# Side-chain swaps in a nanobody against a DUF1659 protein

The target is the DUF1659 domain-containing protein from Desulfosporosinus: MSVQSIPLNSALVVVYQAGLTALGAPIKKQKSLNYLRFDASDQALHDAAHTLFGLSQNPVVEVLNRKTFELIEE

The starting binder is a nanobody (VHH), numbered sequentially along its chain: QVQLQESGGGLVQAGGSLRLSCAASGSDTSDKAMGWYRQAPGKQREFVAISSGGVIIYAGSVKGRFTISRDNAKNTVYLQMNSLEPEDTAVYYCNVYIGGENYWGQGTQVTVSA

Modelled complex:
Amino acid sequence: MSVQSIPLNSALVVVYQAGLTALGAPIKKQKSLNYLRFDASDQALHDAAHTLFGLSQNPVVEVLNRKTFELIEE
Amino acid sequence: QVQLQESGGGLVQAGGSLRLSCAASGSDTSDKAMGWYRQAPGKQREFVAISSGGVIIYAGSVKGRFTISRDNAKNTVYLQMNSLEPEDTAVYYCNVYIGGENYWGQGTQVTVSA
Repeated sequence: MSVQSIPLNSALVVVYQAGLTALGAPIKKQKSLNYLRFDASDQALHDAAHTLFGLSQNPVVEVLNRKTFELIEE
Repeated sequence: QVQLQESGGGLVQAGGSLRLSCAASGSDTSDKAMGWYRQAPGKQREFVAISSGGVIIYAGSVKGRFTISRDNAKNTVYLQMNSLEPEDTAVYYCNVYIGGENYWGQGTQVTVSA
């Protein structure tokens, strides 16, 4: 018996700073674009995030590549 | 320094089609994210489409009607706009992300009449 990992898709998750708390700590929020091609490169996703946020007043803090796999048995 | 020149805008009847072009000069953009935004009178500039490697993203309002594509030999990105509606009337802007900065063209006017 073996388990196989079947690639399904990628999601681009952009974490941005939406402000500061009363104590001056960053408030972070996320924008997710789901169901992208699984084989999207890290460079392509990074650059897409910065293009998407190119007019935003909220600085990009992190760009995440979130991959989804289905696990199946023979 | 990269410079972007949009073209292909104009007046078209509802239901018609236009193809916008954005020629980049001063830098090779083949491996760079490029995109289209638009701004209608009295509205904020909004995202339309992005092409970055194998990643293509559309705004929900244009998905299925607009297609972004690239010709890397000409250093150019295109926006094929089909089934145009009066609500698509706007100035369309091209952009590119290079070296941590976004660069913008001057825009091309698209007007869709009823």

All structures and binding effects described here are computed, so however believable they seem, none has been measured.

## Round 1: V55N

Q: Binder V55, in CDR2, rests against target A40 and L45. What happens when it becomes a polar asparagine?

A: The swap is predicted to destabilize the complex. N55 forms a hydrogen bond to the backbone of target R37 but gives up both nonpolar contacts, and the bond probably does not repay that loss. The starting design remains the reference, the best design so far, on which the next swap is made and judged.

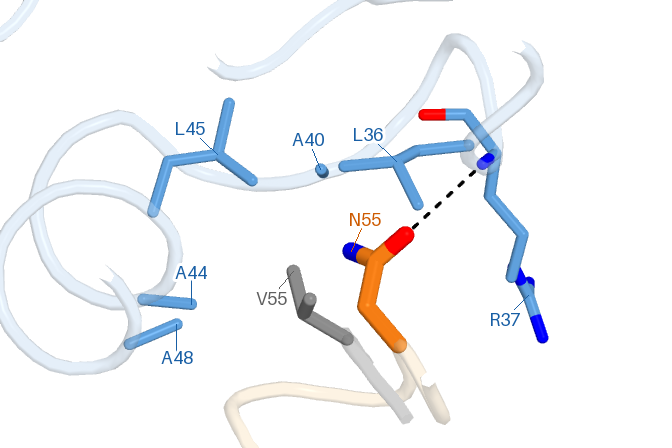
V55N near target R37, A40 and L45, with the old side chain in gray, the new one in orange and target residues in blue. The close-ups each come from a single predicted structure, whose polar contacts are dashed; the text counts only contacts that most of the models share.

## Round 2: G54L

Q: Binder G54, also in CDR2, only grazes target R37. What does a leucine do in its place?

A: Leucine is predicted to stabilize the complex, and G54L enters the reference. The new side chain lies against target loop residues R37, D39 and A40, while binder V55 loses its contact with A40. The gain likely comes from covering surface that glycine cannot reach, since even charged residues have carbon atoms for a leucine to rest on.

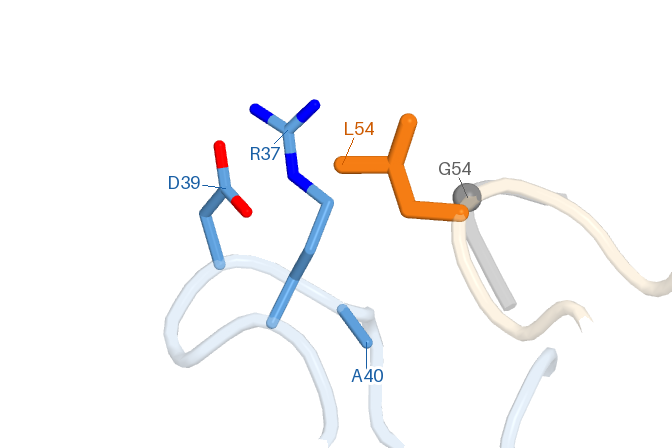
G54L with target R37, D39 and A40.

## Round 3: Y97R

Q: In CDR3, binder Y97 leans on D47 and H50 of the target helix. How does arginine compare?

A: Predicted stability is about the same, so the reference keeps tyrosine. R97 contacts target H50 but not D47, and binder N102 loses its hydrogen bond to the H50 backbone. Arginine's long side chain and flat end may stand in for the ring, and its positive charge near D47 may offset the losses.

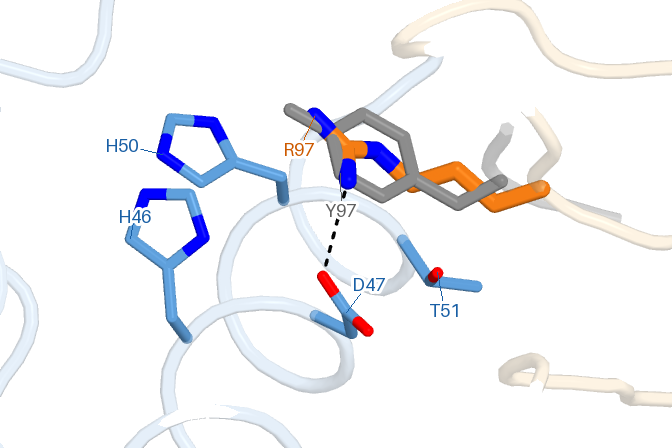
Y97R beside target D47 and H50.

## Round 4: S52G

Q: Binder S52, in CDR2, sits against target A44 and A48 and hydrogen-bonds to the A44 backbone. What if glycine replaces it?

A: A large destabilization of the complex is predicted, and serine stays. G52 retains only a faint contact with target A44. Serine probably anchors CDR2 to the helix, and glycine removes that anchor while making the loop more flexible.

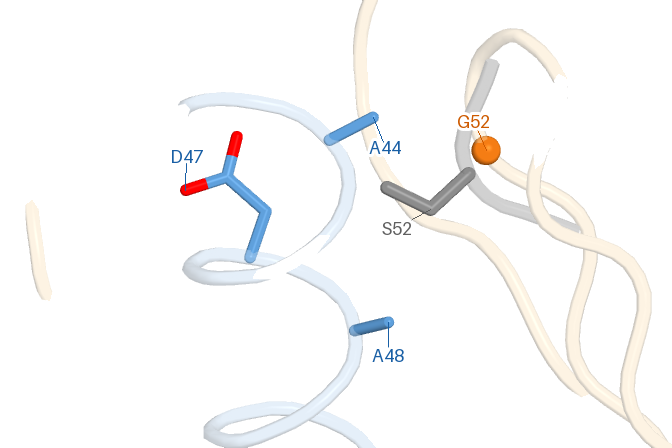
S52G with target A44, D47 and A48.

## Round 5: L54M

Q: Binder L54 covers target R37, D39 and A40. How does methionine, another nonpolar residue, fare there?

A: This swap is predicted to destabilize the complex and is not kept. Of those target residues, M54 holds on to R37 alone. Leucine's branched end seems to fit the loop more fully than a slender, flexible chain does.

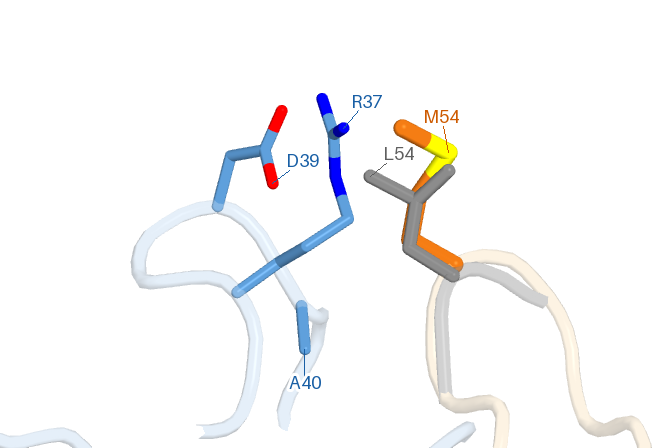
L54M next to target R37, D39 and A40.

## Round 6: V55I

Q: In the current reference, binder V55 touches target A44, L45 and A48. What comes of adding a carbon to make isoleucine?

A: The complex is predicted to be destabilized, so valine remains. I55 keeps target A44 and L45 but trades A48 for A40. Since both side chains are nonpolar and branched, the likely issue is size, with valine sitting more snugly on the helix.

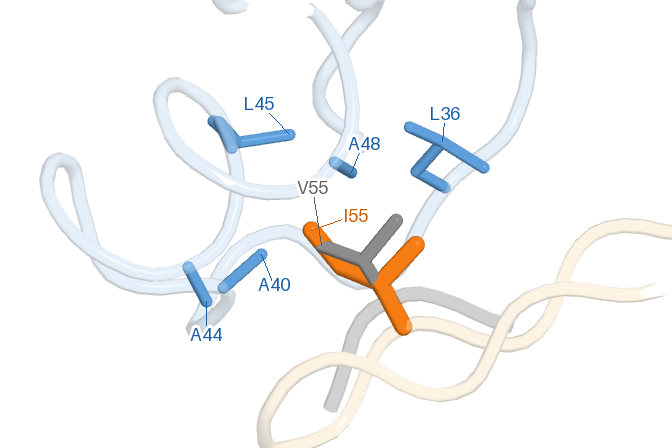
V55I among target A40, A44, L45 and A48.

## Round 7: L54D

Q: The target residues under binder L54 are the positive R37, the negative D39 and the neutral A40. What is the effect of a negatively charged aspartate?

A: Aspartate is predicted to destabilize the complex, leaving the reference unchanged. D54 touches target R37 and forms a salt bridge with it, but also sits near the like charge of D39. That repulsion, together with reduced coverage of the loop, probably outweighs the attraction.

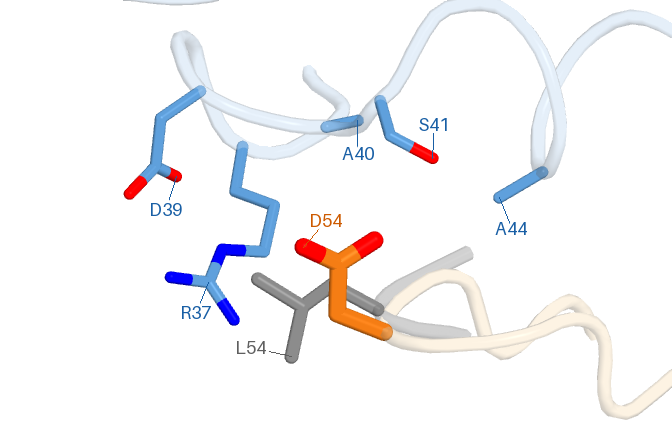
L54D with target R37, D39 and A40.

## Round 8: L54E

Q: Glutamate carries its negative charge on a longer arm. What happens when it replaces binder L54 against target R37, D39 and A40?

A: The prediction is again a destabilized complex, and leucine stays. E54 contacts target A40 and S41, hydrogen-bonding to both the backbone and side chain of S41, but leaves R37 and D39. Surface hydrogen bonds compete with water, so they may be worth less than leucine's packing.

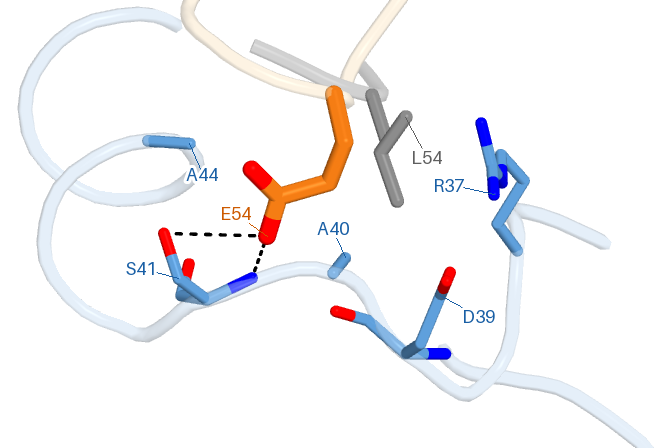
L54E near target R37, D39, A40 and S41.

## Round 9: Y97Q

Q: The ring of binder Y97 lies on target D47 and H50. What does glutamine make of this site?

A: It is predicted to destabilize the complex strongly and is dropped. Q97 touches target H50 and hydrogen-bonds to the T51 backbone, while the D47 contact and the bond from binder N102 to H50 disappear. Arginine loses the same contacts at no evident cost, so they cannot be the whole explanation. Glutamine may lack the bulk or charge to compensate.

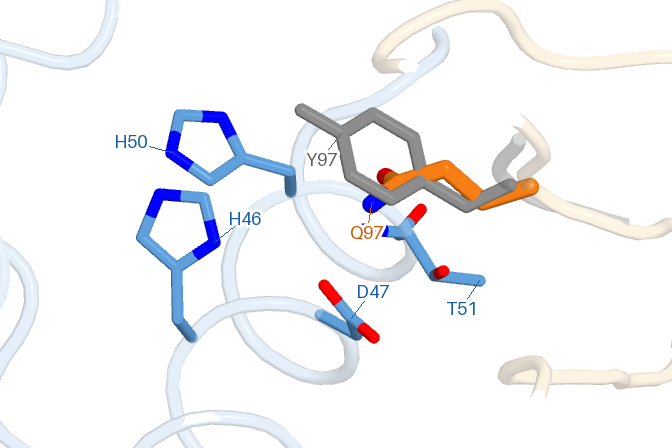
Y97Q with target D47, H50 and T51.

## Round 10: A33S

Q: Binder A33, in CDR1, contacts target D47. Serine adds a hydroxyl group; what follows?

A: The swap is predicted to stabilize the complex, and A33S joins G54L in the reference. S33 still touches target D47 and now hydrogen-bonds to T51. The benefit plausibly comes from gaining a polar partner without sacrificing existing packing.

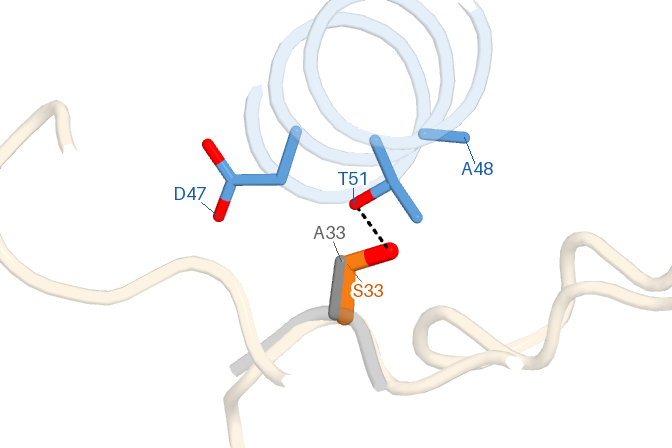
A33S beside target D47, A48 and T51.

## Round 11: S52D

Q: Binder S52 nestles by target A44 and A48, bonded to the A44 backbone. How does the design respond to aspartate here?

A: Severe destabilization is predicted, and serine is retained. The variant cannot be placed reliably on the target, so its contacts are unknown. Aspartate is larger, charged and unable to donate a hydrogen bond as serine does, which probably suits this close approach to the alanines poorly.

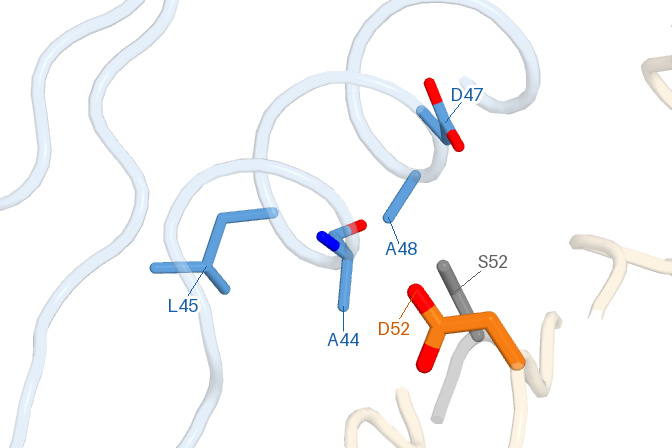
S52D with target A44, D47 and A48.

## Round 12: Y97Q

Q: With S33 now in the reference, binder Y97 still meets target D47 and H50. What does glutamine do in this setting?

A: Once more it is predicted to destabilize the complex greatly, and tyrosine stays. Q97 contacts target H50, this time without the bond to T51, and binder N102 again loses its bond to the H50 backbone. Serine in CDR1 apparently cannot make up for what tyrosine supplies.

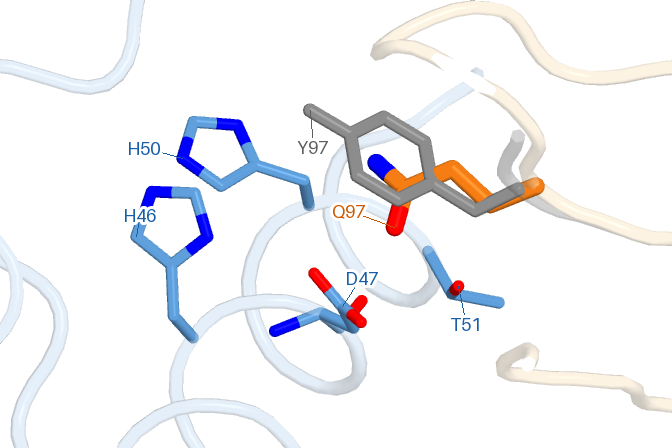
Y97Q near target H46, D47, H50 and T51.

## Round 13: Y97N

Q: What if asparagine, a shorter amide, takes over from binder Y97 at target D47 and H50?

A: Asparagine is predicted to destabilize the complex and is not adopted. N97 only brushes target H50 and T51, and the bond from binder N102 to the H50 backbone is lost. The side chain is probably too short to cover the helix, though the contacts do not explain why it costs less than glutamine.

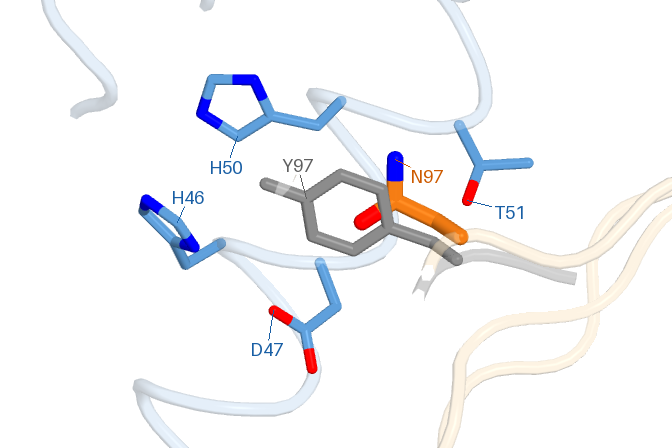
Y97N with target D47, H50 and T51.

## Round 14: G53Y

Q: Binder G53, in CDR2, makes only marginal contact with target A44. What does a tyrosine bring?

A: It brings a large predicted destabilization, so glycine remains. Y53 itself hardly reaches target A44. Meanwhile binder L54 loses target D39 and A40, and binder V55 shifts from target A48 to A40. The bulky residue appears to disturb the loop's shape and unseat its neighbors.

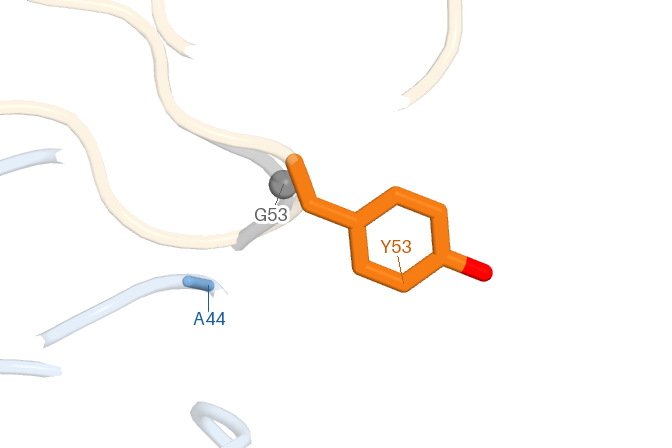
G53Y next to target A44.

## Round 15: V55Y

Q: Binder V55 sits on target A44, L45 and A48. How does an aromatic tyrosine fare there?

A: The complex is predicted to be sharply destabilized, and the reference keeps valine. No trustworthy bound arrangement emerges from which to read contacts. Crowding is a reasonable guess, in line with the milder penalty for isoleucine.

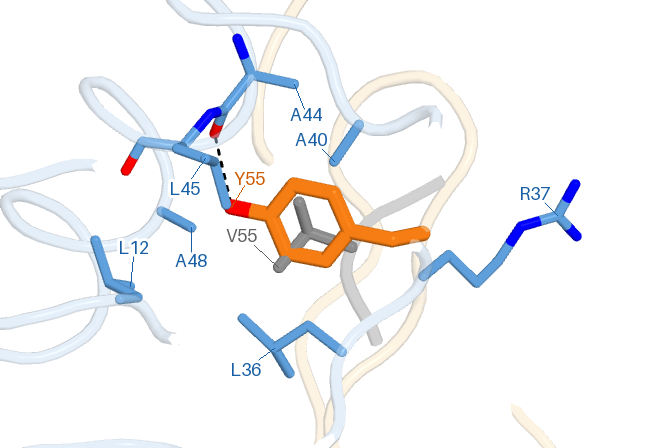
V55Y among target A40, A44, L45 and A48.

## Round 16: I50V

Q: Binder I50, in CDR2, contacts target A48, T51 and L52. What results from trimming it to valine?

A: Trimming is predicted to stabilize the complex, and I50V is carried forward. V50 keeps target A48 and T51 but no longer reaches L52. Elsewhere, binder S33 gains a hydrogen bond to the backbone of target D47, binder Y37 gains one to the backbone of target G54, and binder W104 settles against that same glycine. The smaller side chain may let the surrounding surfaces draw closer.

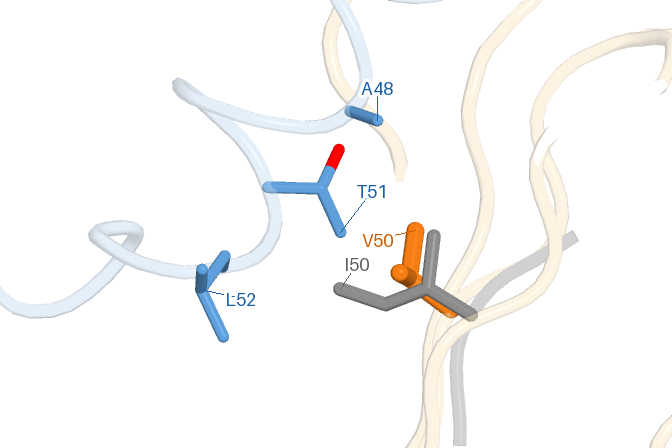
I50V with target A48, T51 and L52.

## Round 17: G35R

Q: Binder G35, in CDR1, is just within reach of target T51. What happens with arginine in its place?

A: Arginine is predicted to destabilize the complex severely and is discarded. The modelled binding position is too uncertain to assign contacts. Position 35 lies between binder S33 and Y37, both bonded to the target, so there is probably no room for a long, charged side chain.

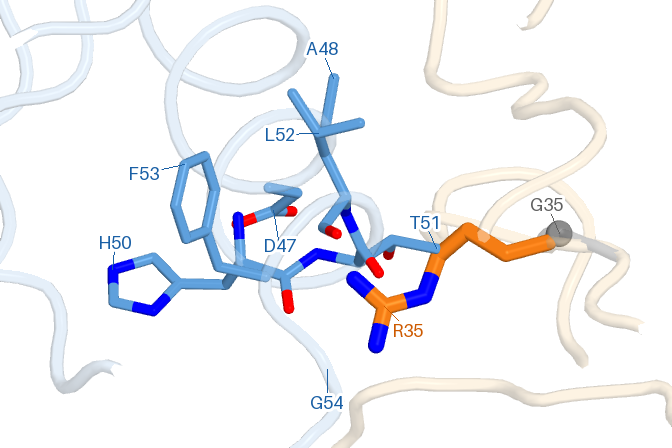
G35R laid onto the earlier design's pose, with target D47, H50, T51 and L52.

## Round 18: Y97I

Q: Binder Y97 continues to rest on target D47 and H50. How does a branched, nonpolar isoleucine compare?

A: The swap is predicted to destabilize the complex, so tyrosine is kept. I97 touches target H50 and T51 but not D47. Binder N102 loses its bond to the H50 backbone, and binder W104 parts from target G54. Nonpolar character alone seems insufficient here, and reach and a flat shape may matter more.

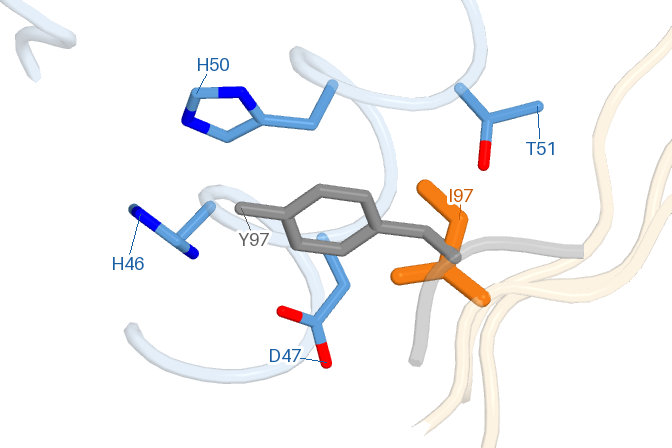
Y97I beside target D47, H50 and T51.

## A33S, I50V and G54L together

The best design overall carries A33S, I50V and G54L: QVQLQESGGGLVQAGGSLRLSCAASGSDTSDKSMGWYRQAPGKQREFVAVSSGLVIIYAGSVKGRFTISRDNAKNTVYLQMNSLEPEDTAVYYCNVYIGGENYWGQGTQVTVSA

Together these swaps are predicted to stabilize the complex greatly relative to the start, and the interface is modelled with confidence.

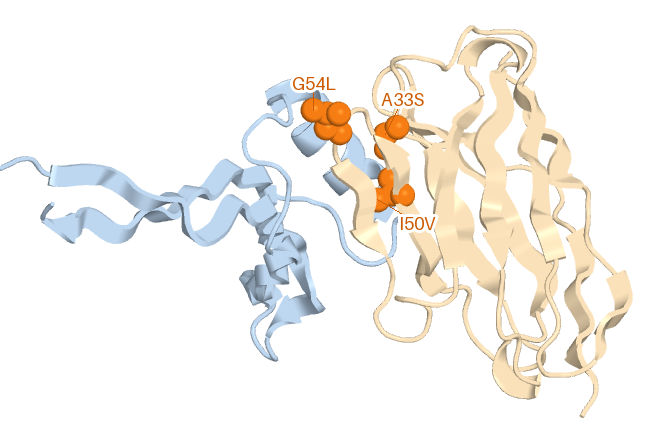
The whole final complex, with the target in pale blue, the binder in pale orange and the side chains changed by A33S, I50V and G54L as orange spheres.

## What this target wants from a binder

The predictions favor small side chains against the target helix from A44 to L52. Serines at binder positions 33 and 52 supply hydrogen bonds, valines at 50 and 55 provide compact nonpolar packing, and glycines at 35 and 53 appear to preserve the close fit.

Larger residues are favored where the binder must reach out. Leucine at binder position 54 covers target R37, D39 and A40, and tyrosine at 97 covers target D47 and H50, with arginine about equally good there. Binder Y37, R45, F47 and W104 engage the target from T51 to L55, binder I57 touches target L33, and binder N102 bonds to the backbone of target H50. None of these supporting positions is swapped, so their preferences remain untested.

The predictions disfavor arginine at binder position 35, tyrosine at 53, glycine or aspartate at 52, larger or polar residues at 55, methionine or acidic residues in place of leucine at 54, and amides or isoleucine at 97. In these models, a new hydrogen bond or salt bridge tends to help when the close fit is preserved, and seldom when the side chain gives up its packing to make it.